# A minibinder against an Acidithiobacillus single-stranded DNA-binding protein

A tryptophan stands out among the strands and loops that form the binding site on this single-stranded DNA-binding protein from Acidithiobacillus. Facing it is a 90-residue minibinder with three helices and an N-terminal loop. Every structure and binding outcome described here is computed rather than measured.

Target sequence: MFSKNNAEVIGFLGNDPEVRYSPSGNGVANLRVATSERRKNKDGDYEDHTEWHAVVVLGKQVEHVAKLRKGAYILVEGRLQTRKWQDKEGADRYTTEIVANRVGFLEKKSATDADNEPASEEEGF

Starting binder: GGGEYNPEYAQYSAEDVLFFLDEAIKSGKKMLKNKEYDAAQAAYSEGMLMNMYDNLEAMGADPKKLKEAKKKLEEIRDLVLEIEKAEAAQ

Predicted starting complex, target first:
């Protein structure tokens, strides 16, 4: 039997990472990552639809992400983990998060970026 | 389901987890006191701590510390629900 659990999101931090260190020095971080896509609504207009992703960072990478701030552009690769719990009314609730294997820092825009990406042999502009 | 082992969580001792639980309780109480609610963040913290607890249990941590951790998780659950209600009411 084959199975695979791998999730990847590329998006922006909605908040500074929530970082905690125990007295032993072991750290944990929670990230809130936004991804957006444009969707056509029932009136025919396009609007942004934002999905929020809970990301947990464990171990040595915590120090790496602790320097990030709200608005950082990142790649997260990890696995989905869903926990079932019950609220006070006894109803089942589900929380899904990405347990990060890797967090990559992405470059937003550089002075030499692709918006000047000519492909011609003799460039007029 | 119970019995899931995740080696990434194995690095956290029962003492680490108890400390993180206390910090989450303080954070939730601060949200309520200051009326600065972030229910999503509180729920994320709870979920992570529940996973840490499950791993401690799977590794056979001290039953006395597991019972203490479970009690703190129950307090966090109540705080998260209270924060959700307060956030929705504003």

Each step makes one or more swaps in the running best, initially the starting binder, and is judged against it.

## The first helix and the N-terminal loop

F20->Y in the binder is expected to lower affinity sharply. In the first helix, F20 rests against target R20, Y21, S22 and V28, whereas the tyrosine variant cannot be placed reliably. The site may have no room or polar partner for the added hydroxyl.

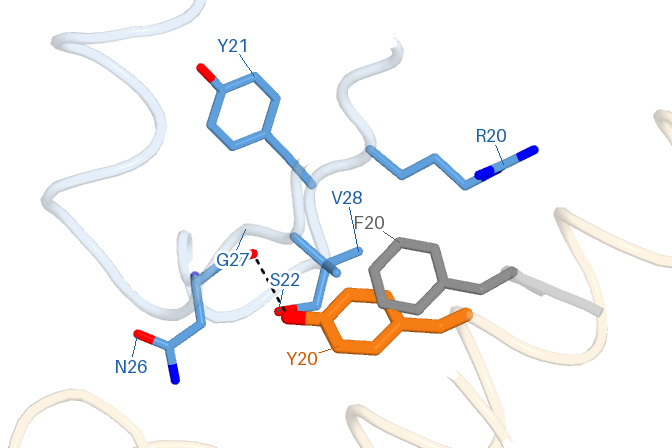
Binder F20->Y beside target R20, Y21, S22 and V28, with the old side chain gray, the new one orange and target residues blue. Dashes in these pictures mark polar contacts in a single prediction; a bond that most other predictions lack is treated as absent in the text.

The E8->K variant's predicted binding parallels the running best. The loop glutamate only grazes target L58, V99 and N101. Lysine leans on L58 and hydrogen-bonds to the target's A100 backbone, without evident benefit, so E8 stays.

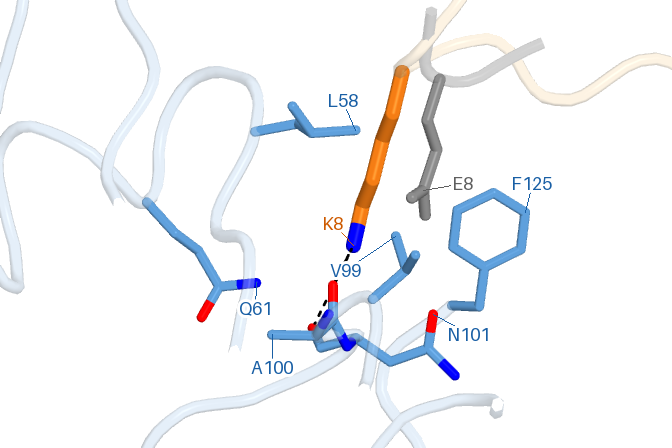
Binder E8->K near target L58, V99, A100 and N101.

## The second helix and the aromatic contacts

According to the prediction, the G47->S variant binds better than the running best. Glycine in the second helix scarcely reaches target R83 and E97. Serine meets target T95 and hydrogen-bonds to E97, plausibly filling a small polar gap, while binder S27 gains a hydrogen bond to target R20. The swap is carried forward.

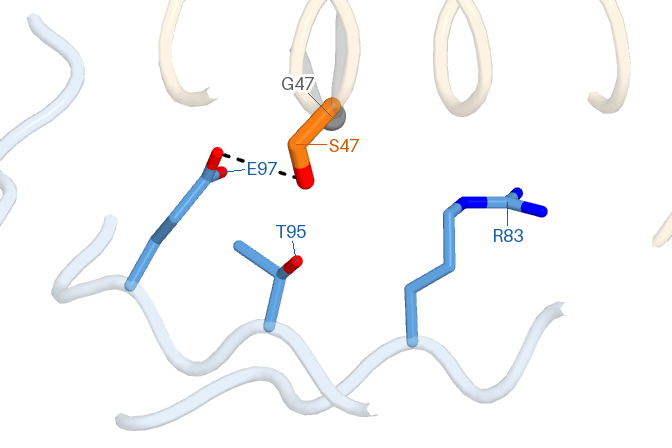
Binder G47->S with target R83, T95 and E97.

Once F20->K is made, the binder is predicted to grip far more loosely. The ring's contacts around target Y21 and V28 give way to an uncertain binding mode. Lysine and tyrosine both bring polar groups, suggesting that this spot prefers a wholly nonpolar side chain.

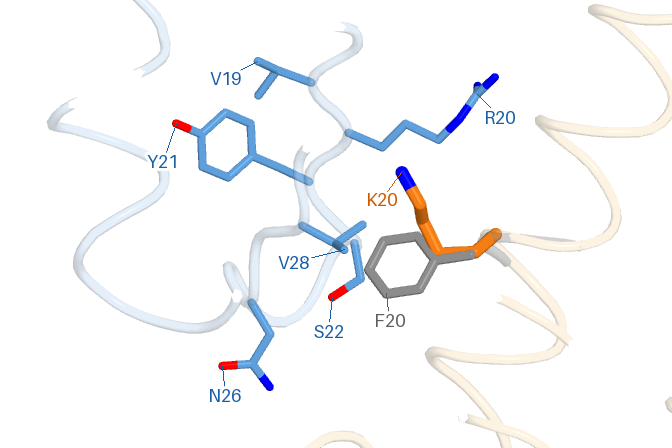
Binder F20->K, overlaid on the earlier design's pose, near target R20, Y21, S22 and V28.

Swapped into the running best, Y12->L severely impairs modelled binding. The loop tyrosine lies against target N26 and L58 and hydrogen-bonds to the backbone of G27 and G59. Leucine, shorter and without a hydroxyl, keeps only N26. Binder Y9 gains target V99, but the first helix loses contacts with target R20 and Y21, so the tyrosine may help seat that helix too.

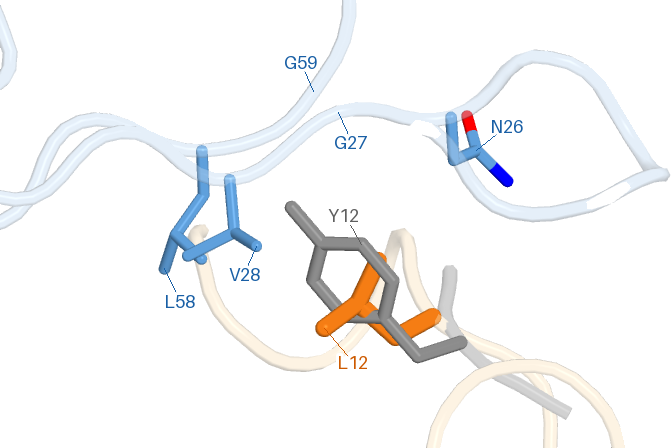
Binder Y12->L with target N26, G27, L58 and G59.

## Around target E18 and R20

The variant combining S27->R and S45->K is predicted to bind more avidly than the running best. In the first helix, R27 trades serine's hydrogen bond to target R20 for a salt bridge with E18, despite R20's like charge nearby. In the second, K45 hydrogen-bonds to target N30, where serine bonded to E18. Binder Y44 also gains target T95 and E97, and binder L81 gains W85. Both swaps are kept, though neither can be credited alone.

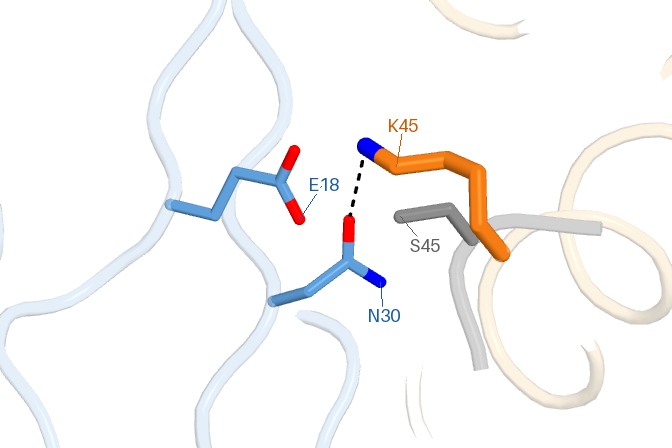
Binder S45->K with target E18 and N30.

Together, R27->K and R77->K are expected to lower affinity. K27 keeps arginine's salt bridge to target E18 and its proximity to R20. In the third helix, K77 still touches target W85 but loses arginine's hydrogen bond to the Q86 backbone. Other contacts shift, including the loss of binder K45's bond to target N30, and the cost cannot be assigned to either swap.

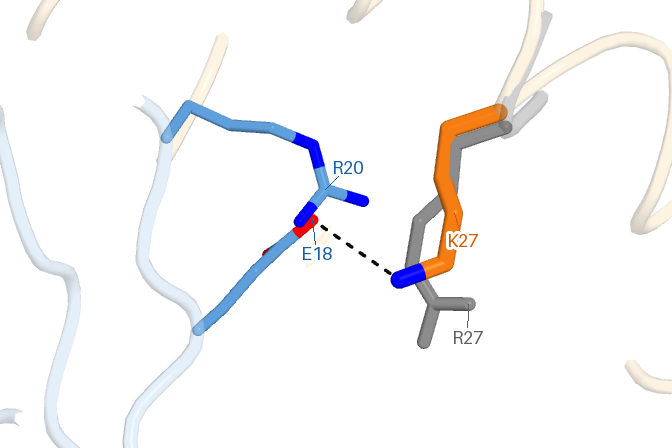
Binder R27->K with target E18 and R20.

## Contacts of the first and third helices

The D16->S variant's computed binding falls far below the running best. In the first helix, aspartate hydrogen-bonds to target S22, S24 and N26; with serine, no dependable complex emerges. A short, neutral hydroxyl probably cannot span the donors that a carboxylate gathers.

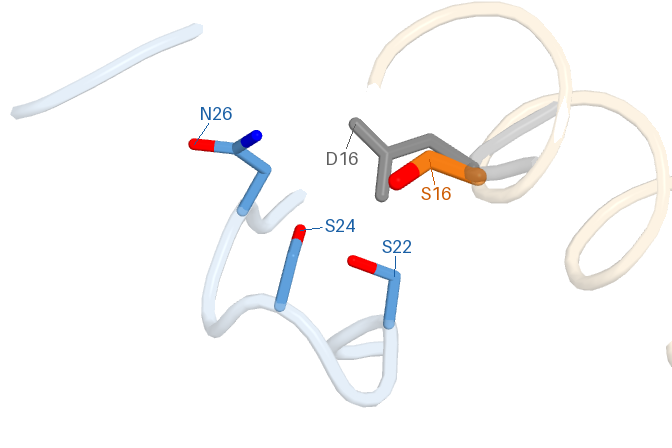
Binder D16->S, overlaid on the earlier design's pose, with target S22, S24 and N26.

According to the prediction, the E84->W variant binds worse than the running best. The third-helix glutamate forms a salt bridge with target R93, whereas tryptophan merely rests against it. Ring contact apparently does not repay the lost charge pairing.

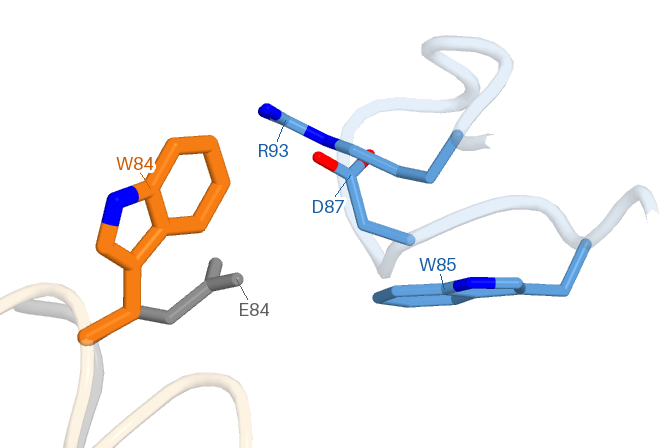
Binder E84->W near target W85, D87 and R93.

Once F19->Y is made, the binder is expected to hold the target more loosely. Either ring, projecting from the first helix, covers target Y21, S22 and P23. Binder N6 loses a hydrogen bond to target R79, but the local contacts do not explain the decline.

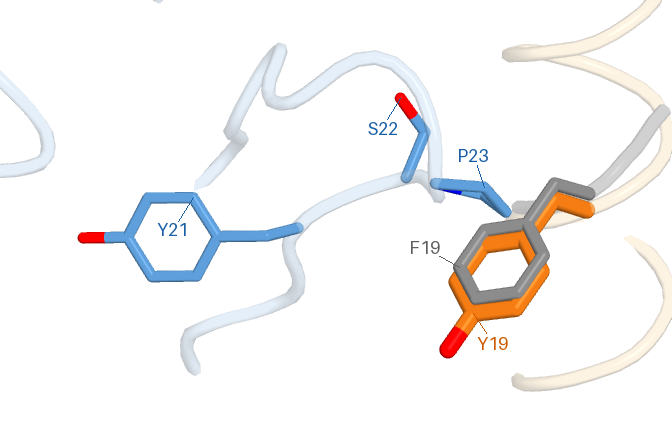
Binder F19->Y with target Y21, S22 and P23.

Swapped into the running best, R27->D boosts predicted binding. The charge relationships reverse: aspartate forms a salt bridge with target R20 and sits near the like-charged E18. Binder K45 loses its bond to target N30. With that lysine close to E18, an acid at binder position 27 may give each target charge its own partner. D27 is carried forward.

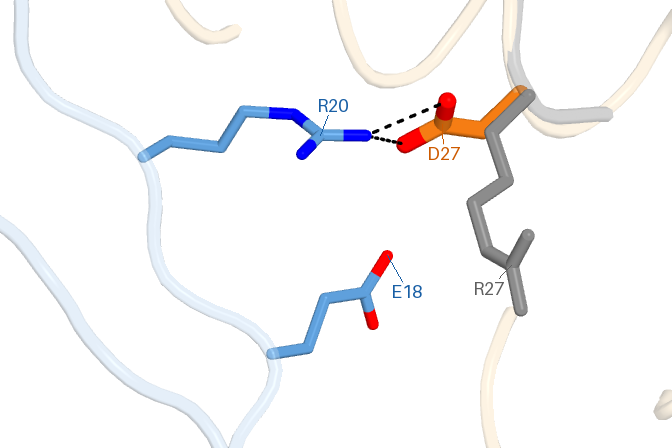
Binder R27->D with target E18 and R20.

## Along the loop and the first two helices

The variant carrying E4->V and G28->A is predicted to bind about as well as the running best. Neither the loop position nor the first-helix position holds a lasting target contact, before or after, and the pair is not retained.

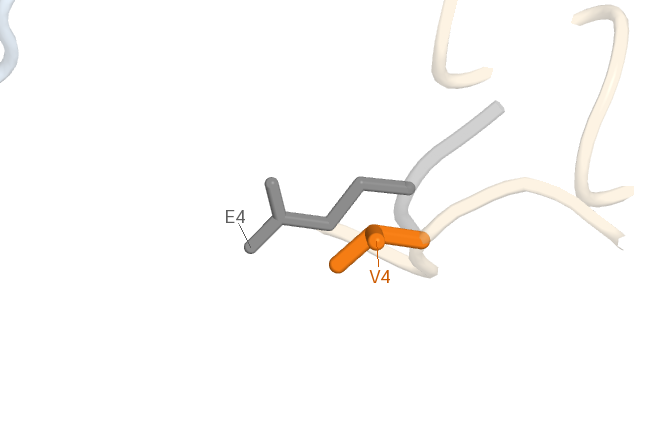
Binder E4->V, with no target residue close enough to draw.

M59->E in the binder is expected to leave affinity intact. Neither side chain at this second-helix position engages the target steadily, which probably explains the tolerance of a new charge. Binder E8 picks up target V99, but M59 stays.

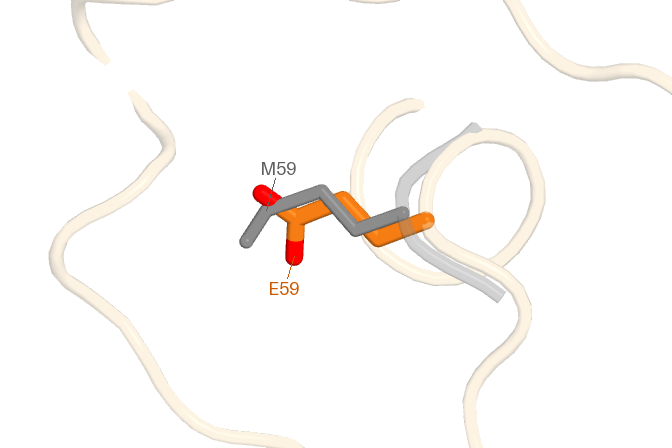
Binder M59->E, with no target residue near enough to show.

The F19->W variant's predicted binding parallels the running best. Tryptophan retains phenylalanine's contacts with target S22 and P23 and exchanges nonpolar contact with Y21 for a hydrogen bond to its backbone. Ring size alone therefore seems unlikely to explain the tyrosine result. F19 remains.

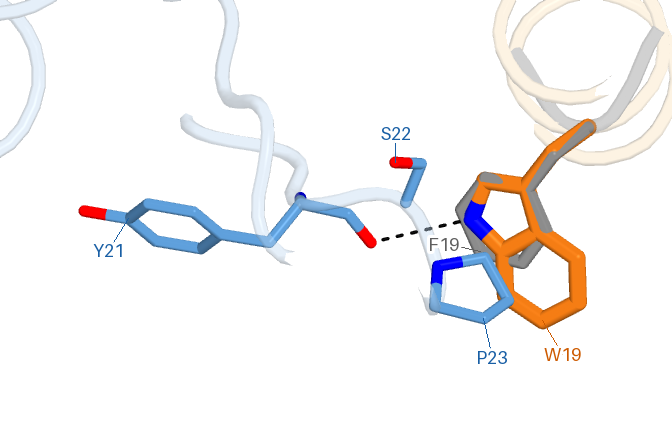
Binder F19->W with target Y21, S22 and P23.

According to the prediction, the Q41->M variant binds much as the running best does. The second-helix glutamine hydrogen-bonds to target E18 and R32; methionine instead lies along E18, N30 and R32, while binder Y44 loses target R32 and E97. Gains and losses may cancel, and Q41 stays.

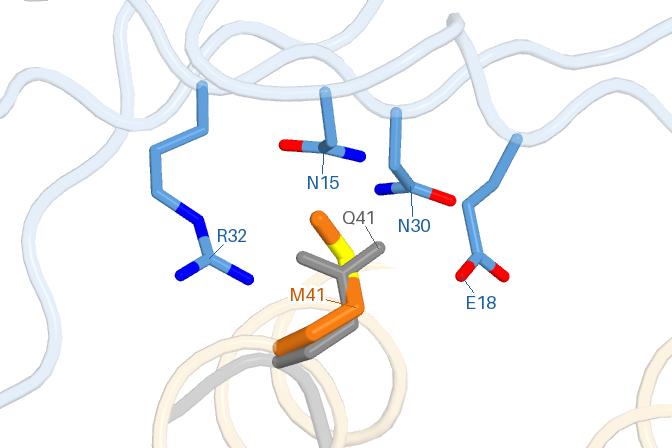
Binder Q41->M with target E18, N30 and R32.

Once Q11->K is made, the modelled grip is about as tight as before. This loop position hydrogen-bonds to target N26 through the backbone, an interaction that survives the new side chain. Lysine adds contact with target G59 to no clear advantage and is not kept.

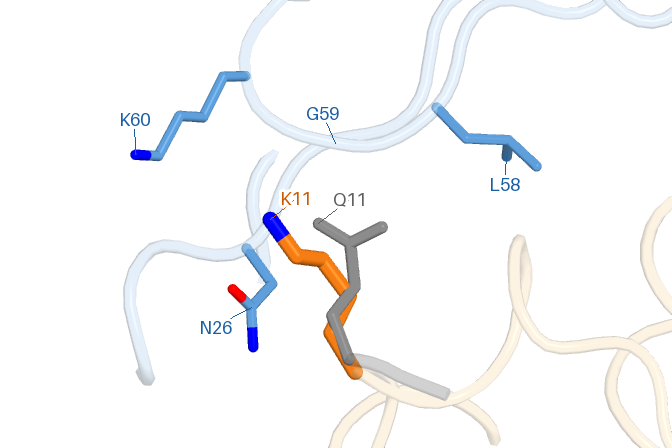
Binder Q11->K near target N26, L58, G59 and K60.

## The assembled interface

The best design carries S27->D, S45->K and G47->S relative to the start. It is predicted to bind far better, with a confidently modelled interface in which binder D27 pairs with target R20 and binder K45 with target E18.

Final binder: GGGEYNPEYAQYSAEDVLFFLDEAIKDGKKMLKNKEYDAAQAAYKESMLMNMYDNLEAMGADPKKLKEAKKKLEEIRDLVLEIEKAEAAQ

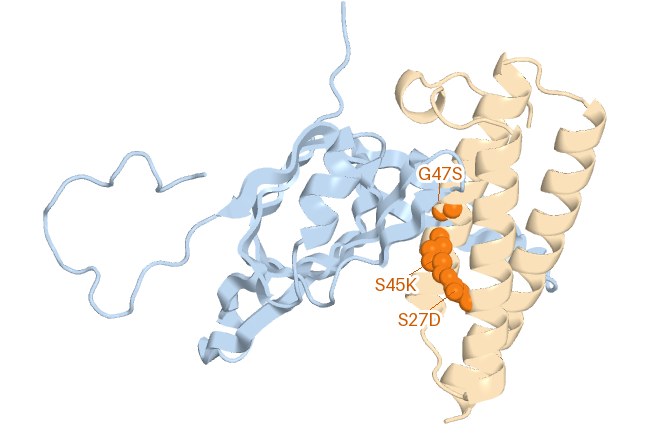
The final complex, with the target pale blue, the binder pale orange and side chains that differ from the start as orange spheres.

The predictions favor a binder that holds the target's R20 to V28 segment closely. That calls for phenylalanine at binder position 20, aspartate at 16 to meet target S22, S24 and N26, and tyrosine at 12 to reach the backbone of target G27 and G59. Binder position 19 takes phenylalanine or tryptophan over target P23.

Elsewhere they favor polar complementarity: serine at binder 47 for target E97, glutamate at binder 84 for target R93, and aspartate at binder 27 for target R20, alongside a lysine at 45 whose own contribution is never isolated. Binder M48 and M52 against target V28, and R77 and L81 against target W85, add to the modelled interface, though none is tested alone.

Binder positions 4, 8, 11, 28, 41 and 59 tolerate the swaps tried. The changes to avoid, by these predictions, are tyrosine or lysine at 20, leucine at 12, serine at 16, tyrosine at 19, tryptophan at 84, and lysines at 27 and 77 together.